Side-chain swaps in a minibinder against a DNA polymerase V subunit

The target is the autoproteolytic subunit of translesion error-prone DNA polymerase V from Sphingomonadales.

Target sequence: MPNIQLYDVPFELIPREVPFVLCRTPAGFPSPAQDDMEEPIDLGAWLVEHPAASYIMRVDGESMVGAGINDGDLIVVNRAKSPRAGSIVVALVHGDRTLKRLRQMGNRYWLIPEAEGYPHTLVDENVEIWGVVVGVARQVR

Starting binder sequence: MIKFRVKVEKIKSGEEWNAFRVSFYDEDGNESSFIVEVPKDNEIAILLLFIKYIPAELAEEKERRR

The two are predicted to dock like this:
Amino acid sequence: MPNIQLYDVPFELIPREVPFVLCRTPAGFPSPAQDDMEEPIDLGAWLVEHPAASYIMRVDGESMVGAGINDGDLIVVNRAKSPRAGSIVVALVHGDRTLKRLRQMGNRYWLIPEAEGYPHTLVDENVEIWGVVVGVARQVR
Amino acid sequence: MIKFRVKVEKIKSGEEWNAFRVSFYDEDGNESSFIVEVPKDNEIAILLLFIKYIPAELAEEKERRR
């Protein structure tokens, strides 16, 4: 084994009270088919209606680069969504936070990195699945 | 309260995920752009979470650089 896992995702509960932001654009509400947000919207009221139990976290580490999640990225983690095989999860392993892919192998579940040189972890009594990753944002320079 | 203008461009449609370029413009016209990947089955809600959260991070980052 050439490498030891060097970083885990910092476990930061970021339900920050984000200030209500009124965004004005020359274009309307964002949609999958549109290029621009074209009109002001009440983002705070909209978000209150839809995403419960979601948290934004900053990734610290490289164990998931094969899944397109890089050091410094922002992720949205949902604590109400049930993890399943194939989910990317935030897990507590012996109390330490880690970001991994959940895989089923036979009757057992494993936490698998998406990068070389990181350990695979059997899901046992020392592992808690804290939440499921449901979105990623990466700043472009 | 910090105000940003936001531009959202869909740049890729995958099998289970969409990718967007989301650009934030502060009051001085400075641009910060992000590639945002969200699942198709809840993409508007997740996209809006990033749009709500990122401006606060950008404002805090700007203050730390002063």

All structures here, and all verdicts on whether a swap helps, harms or preserves binding, are computed rather than measured.

1. The binder swap S33->V would impair recognition of the target. True? Prediction: Not true; recognition is expected to improve. This strand position keeps its backbone hydrogen bond to target V140, and valine adds side-chain packing against the same residue. The pose shifts, and binder W17 meets target V134. A nonpolar, strand-favoring side chain probably suits this spot better than serine. This mutant becomes the parent sequence.

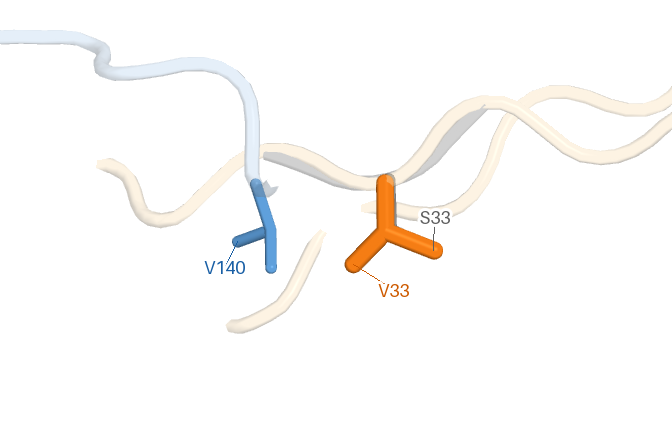
S33->V beside target V140, with the old side chain gray, the new one orange and the target blue. Each close-up shows one of several predicted models, with close polar atoms joined by dashes; the discussion ignores those that don't recur across predictions.

2. What would you expect F34->S to do to the strength of binding, if anything? Prediction: Probably weaken it. Binder F34 lies against target R138 and Q139, whereas serine only grazes target H120 in a different pose. The large ring likely helps hold the strand in place. The swap is dropped.

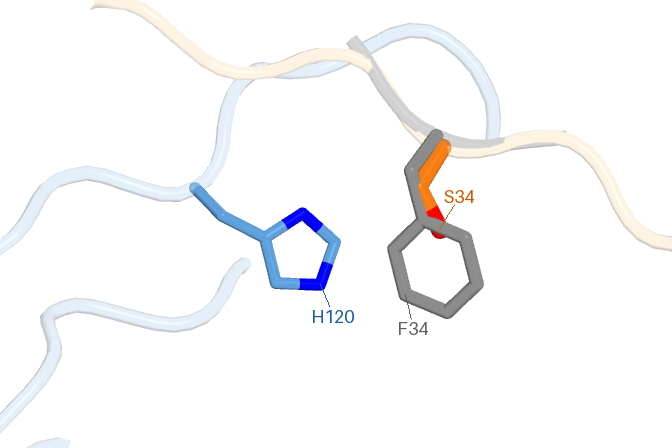
F34->S with target H120, the old binder overlaid on the new pose.

3. Is E37->D bad news for binding? Prediction: No, neither good nor bad. Both residues make a backbone hydrogen bond to target V136, which may explain why shortening the side chain matters little. Binder F34 gains contact with target A137, while binder L48 leaves target W46. The parent sequence stands.

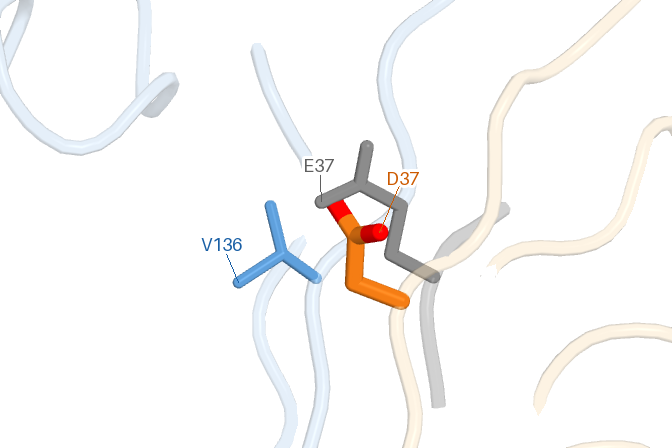
E37->D beside target V136.

4. Were the binder to carry Y53->F and P55->A, how would it fare relative to the parent sequence? Prediction: Likely better. In the binder's helix, Y53 touches target I56; in the shifted pose, F53 also reaches target Y7, V9 and L74. Binder P55 rests on target F11, but alanine finds no lasting partner. Shedding a hydroxyl may suit the nonpolar patch, and replacing proline may steady the helix, though neither swap can be credited alone. Both enter the parent sequence.

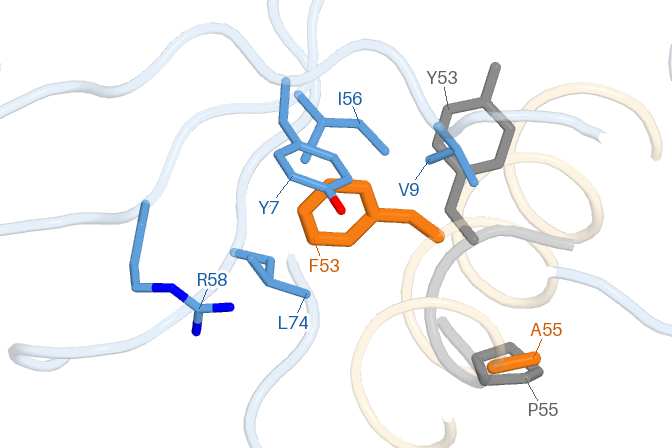
Y53->F and P55->A with target Y7, V9, I56, R58 and L74.

5. Combining V38->L and F50->D would impair recognition. True? Prediction: True, and severely. Binder V38 only brushes target V134, but binder F50 nestles among target L74, I75, V76, G135, V136 and A137. The mutant cannot be placed reliably on the target. Burying a charge in that hydrophobic pocket is a plausible cause, although the swaps are not separated. Neither is kept.

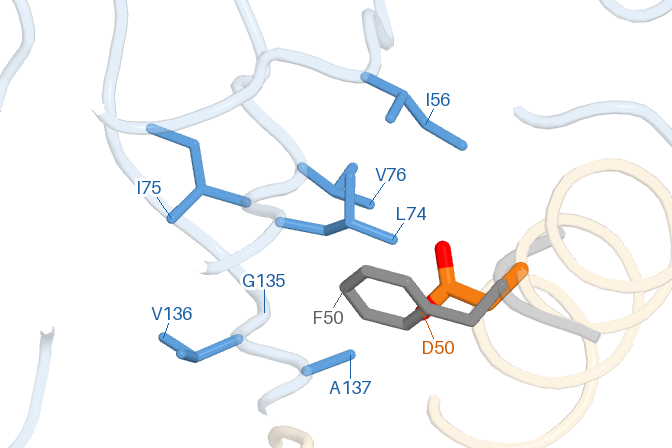
F50->D overlaid on the earlier pose, among target I56, L74 to V76 and G135 to A137.

6. What would F34->L together with E37->I do to binding strength? Prediction: Probably weaken it greatly. Binder position 34 keeps target Q139 but trades R138 for A137. Binder I37 retains the backbone bond to target V136 and adds packing with target F29, S31 and P32. As the pose shifts, binder W17 leaves target V134 and G135, and binder E31 loses its salt bridge to target R141. New contacts apparently fail to repay these losses, but the blame cannot be divided. Both swaps are dropped.

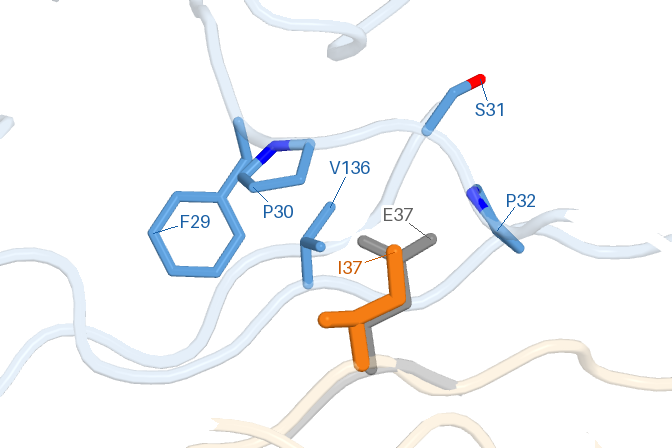
E37->I with target F29, P30, S31, P32 and V136.

7. May I ask whether F53->L is bad news for binding? Prediction: Yes, very bad news. Of the ring's target partners, Y7, V9, I56 and L74, leucine keeps only I56. Binder I54 also loses target L74, though binder L48 and K52 reach target L43. Being hydrophobic seems insufficient here without an aromatic ring's reach. F53 stays.

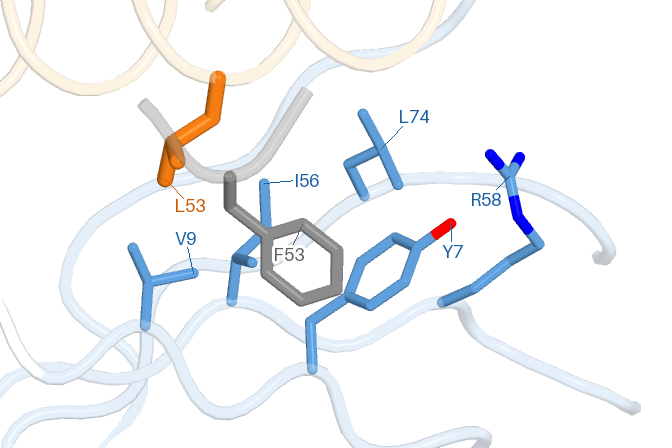
F53->L with target Y7, V9, I56, R58 and L74.

8. With S32->N, how would the binder compare with the parent sequence? Prediction: Likely on par. Serine skims target Q139 and R141, while asparagine hydrogen-bonds to Q139. Binder F4 gains a backbone bond to target V9, but binder V33 loses its hold on target R141, so gains and losses may cancel. S32 stays.

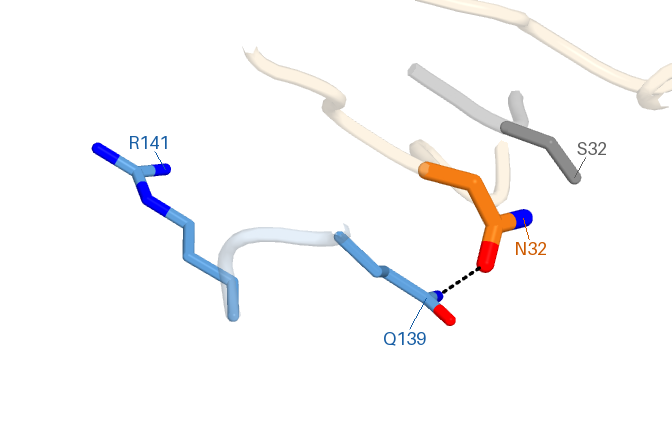
S32->N beside target Q139 and R141.

9. F50->Y would impair recognition of the target. True? Prediction: True, recognition would suffer badly. Tyrosine keeps most of the pocket's packing and forms hydrogen bonds to the target backbone there, including at L74 and G135. Yet the pose shifts, and binder W17 and I46 lose target V134. The new bonds probably do not cover the cost of fitting a hydroxyl into a snug pocket and stripping away its water. F50 stays.

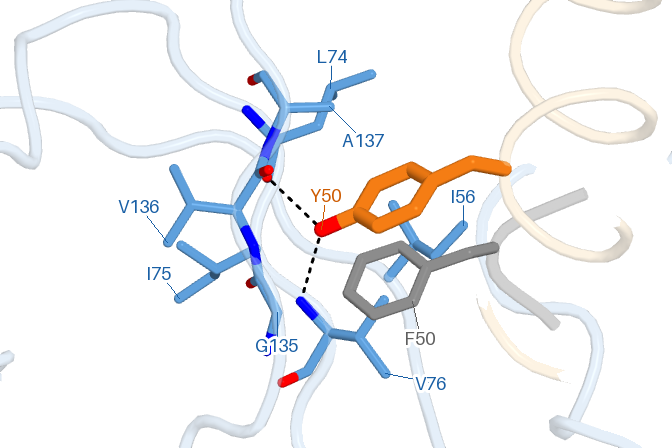
F50->Y among target I56, L74 to V76 and G135 to A137.

10. What effect, if any, would P39->D have on binding strength? Prediction: Probably strengthen it. Proline simply rests against target V134. Aspartate preserves that contact, adds a backbone hydrogen bond to V134 and forms a salt bridge with target K81. Binder D41 also pairs with that lysine, and binder W17 gains target V133 and V136. The benefit may come from both the negative charge and the backbone NH that proline lacks. The swap joins the parent sequence.

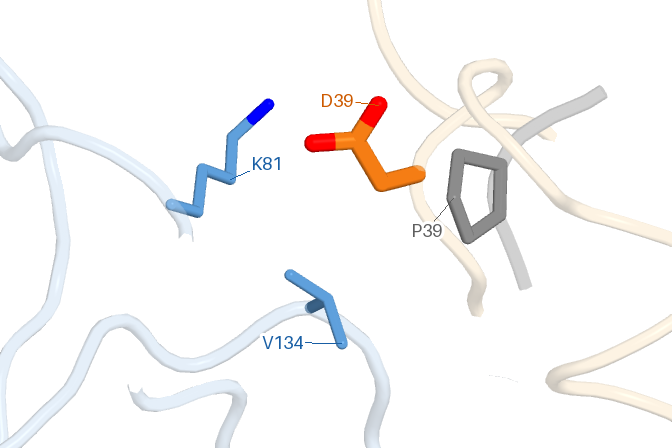
P39->D beside target K81 and V134.

11. Would K3->H be bad news for binding? Prediction: No, nor good news. In this binder loop, lysine has no consistent partner, while histidine lies against target P10 and E12. Binder R5 gains a salt bridge to target D8 as binder D41 loses its bridge to target K81, perhaps an even trade. The swap is not kept.

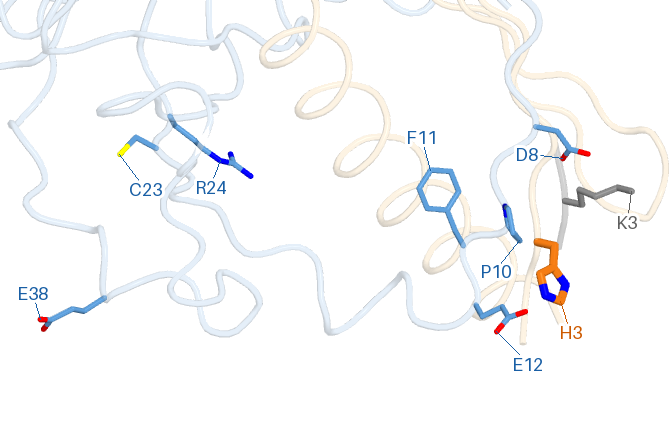
K3->H with nearby target residues including D8, P10, F11 and E12.

12. Were the binder to carry F34->Y, how would it fare? Prediction: Likely level with the parent sequence. Tyrosine preserves the packing against target R138 and Q139 and adds a hydrogen bond to Q139. The shared ring seems to do the useful work, with little net return from the extra bond. F34 stays.

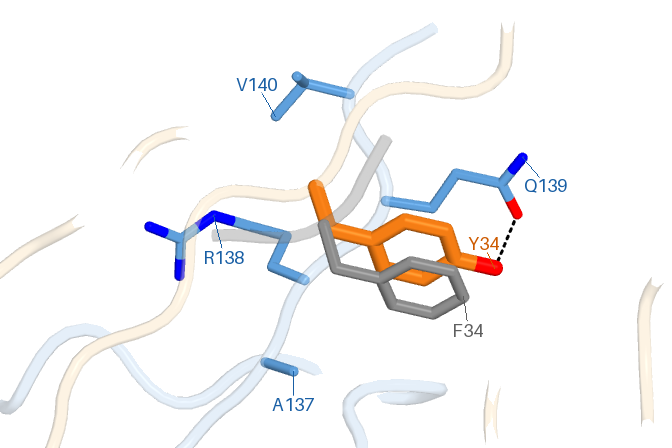
F34->Y alongside target A137, R138, Q139 and V140.

13. Pairing A45->V with I54->W would impair recognition. True? Prediction: True, by a wide margin. Binder A45 touches target P51, a contact valine fails to maintain. Binder W54 keeps target L74 and adds A137, but the pose shifts and binder E57 loses its salt bridge to target R58. Added bulk may unseat the helix, through either swap or both. Neither is kept.

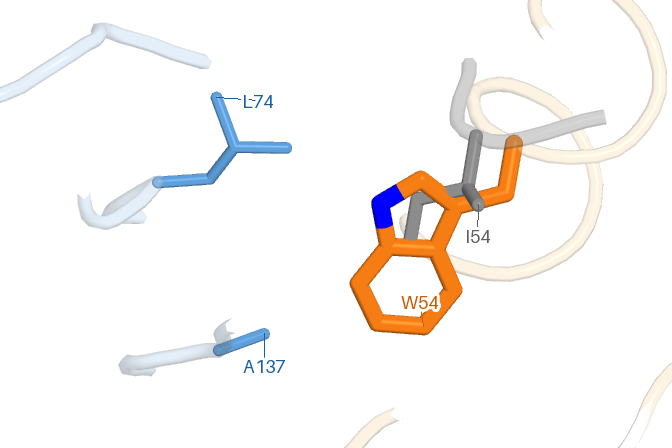
I54->W beside target L74 and A137.

14. What would you expect E57->D to do to binding strength? Prediction: Probably nothing. The pose adjusts, and the shorter acid still forms the salt bridge with target R58, suggesting that either length serves. The parent sequence keeps E57.

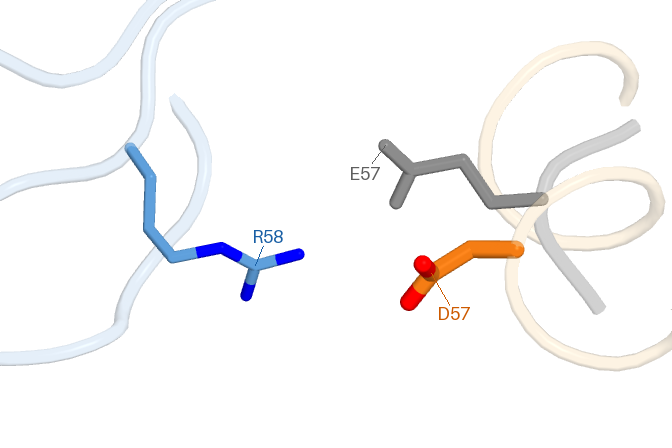
E57->D beside target R58.

15. Is E37->R bad news for the binder's grip? Prediction: No, it is neutral. Arginine keeps the backbone bond to target V136 and adds hydrogen bonds to the backbone of target A67 and G68, while binder W17 loses contact with V136. Since glutamate, aspartate and arginine fare alike, the backbone pairing probably matters more than charge. E37 stays.

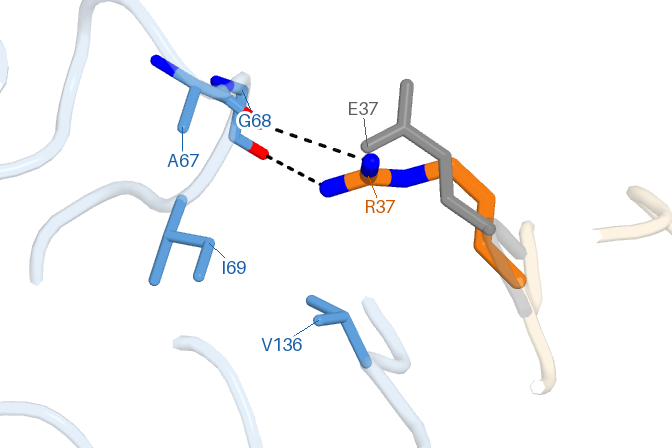
E37->R with target A67, G68, I69 and V136.

16. How would a mutant carrying S32->G and F50->Y compare with the parent sequence? Prediction: Likely far worse. Binder S32 makes only glancing contact with target Q139, whereas binder F50 fills the hydrophobic pocket. No dependable pose emerges for the mutant. Glycine may loosen the strand, but tyrosine is the stronger suspect, given its effect alone in mutant 9. Both swaps are dropped.

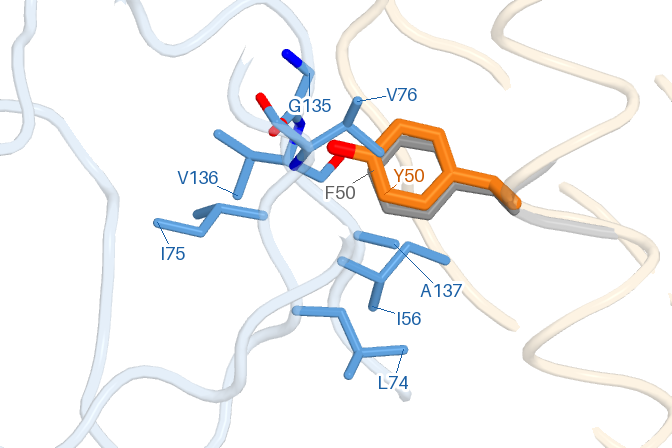
F50->Y overlaid on the earlier pose, with target I56, L74 to V76 and G135 to A137.

17. K52->N would impair recognition of the target. True? Prediction: Not true; recognition is expected to hold steady. Lysine leans on target L47, and asparagine instead meets target I14 and L43 in a shifted pose. With no salt bridge to lose, the charge appears dispensable. The parent sequence is unchanged.

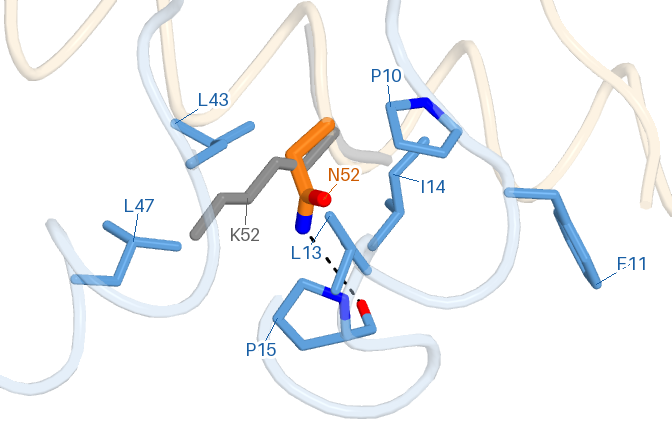
K52->N with nearby target residues including I14, L43 and L47.

The best design overall is mutant 10, carrying S33->V, Y53->F, P55->A and P39->D. It is predicted to bind far better than the starting binder, with a confidently modelled interface.

Final binder sequence: MIKFRVKVEKIKSGEEWNAFRVSFYDEDGNESVFIVEVDKDNEIAILLLFIKFIAAELAEEKERRR

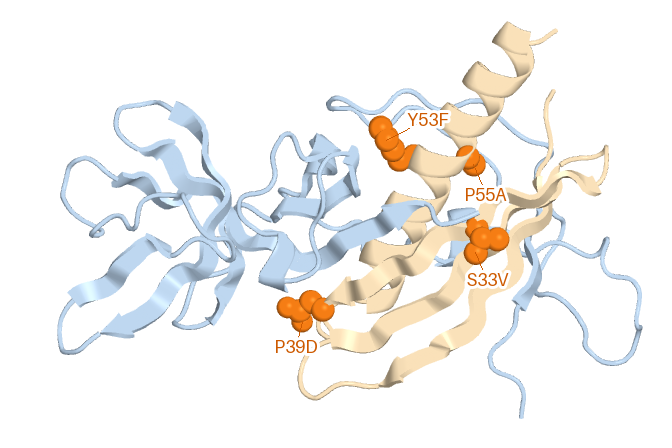
The final complex, with the target pale blue, the binder pale orange and side chains that differ from the start as orange spheres.

The predictions favor a binder whose strand, at positions 33, 35, 37 and 39, pairs backbone to backbone with the target between V134 and R141. Along that strand they favor valine at 33 against target V140, an aromatic ring at 34 against target R138 and Q139, and aspartate at 39 near target K81. Binder W17 adds packing on target V133 to V136.

In the binder's helix, they favor phenylalanine at 50 in the hydrophobic pocket and phenylalanine at 53 over target I56 and L74, accompanied by alanine at 55. Either acid at 57 can pair with target R58. Binder positions 3, 32, 37 and 52 accept the polar swaps tried without predicted gain. The predictions disfavor a hydroxyl or, probably, a charge at 50, loss of the ring at 34 or 53, and enlarging 45 and 54 together. They give little reward to new contacts that displace existing ones.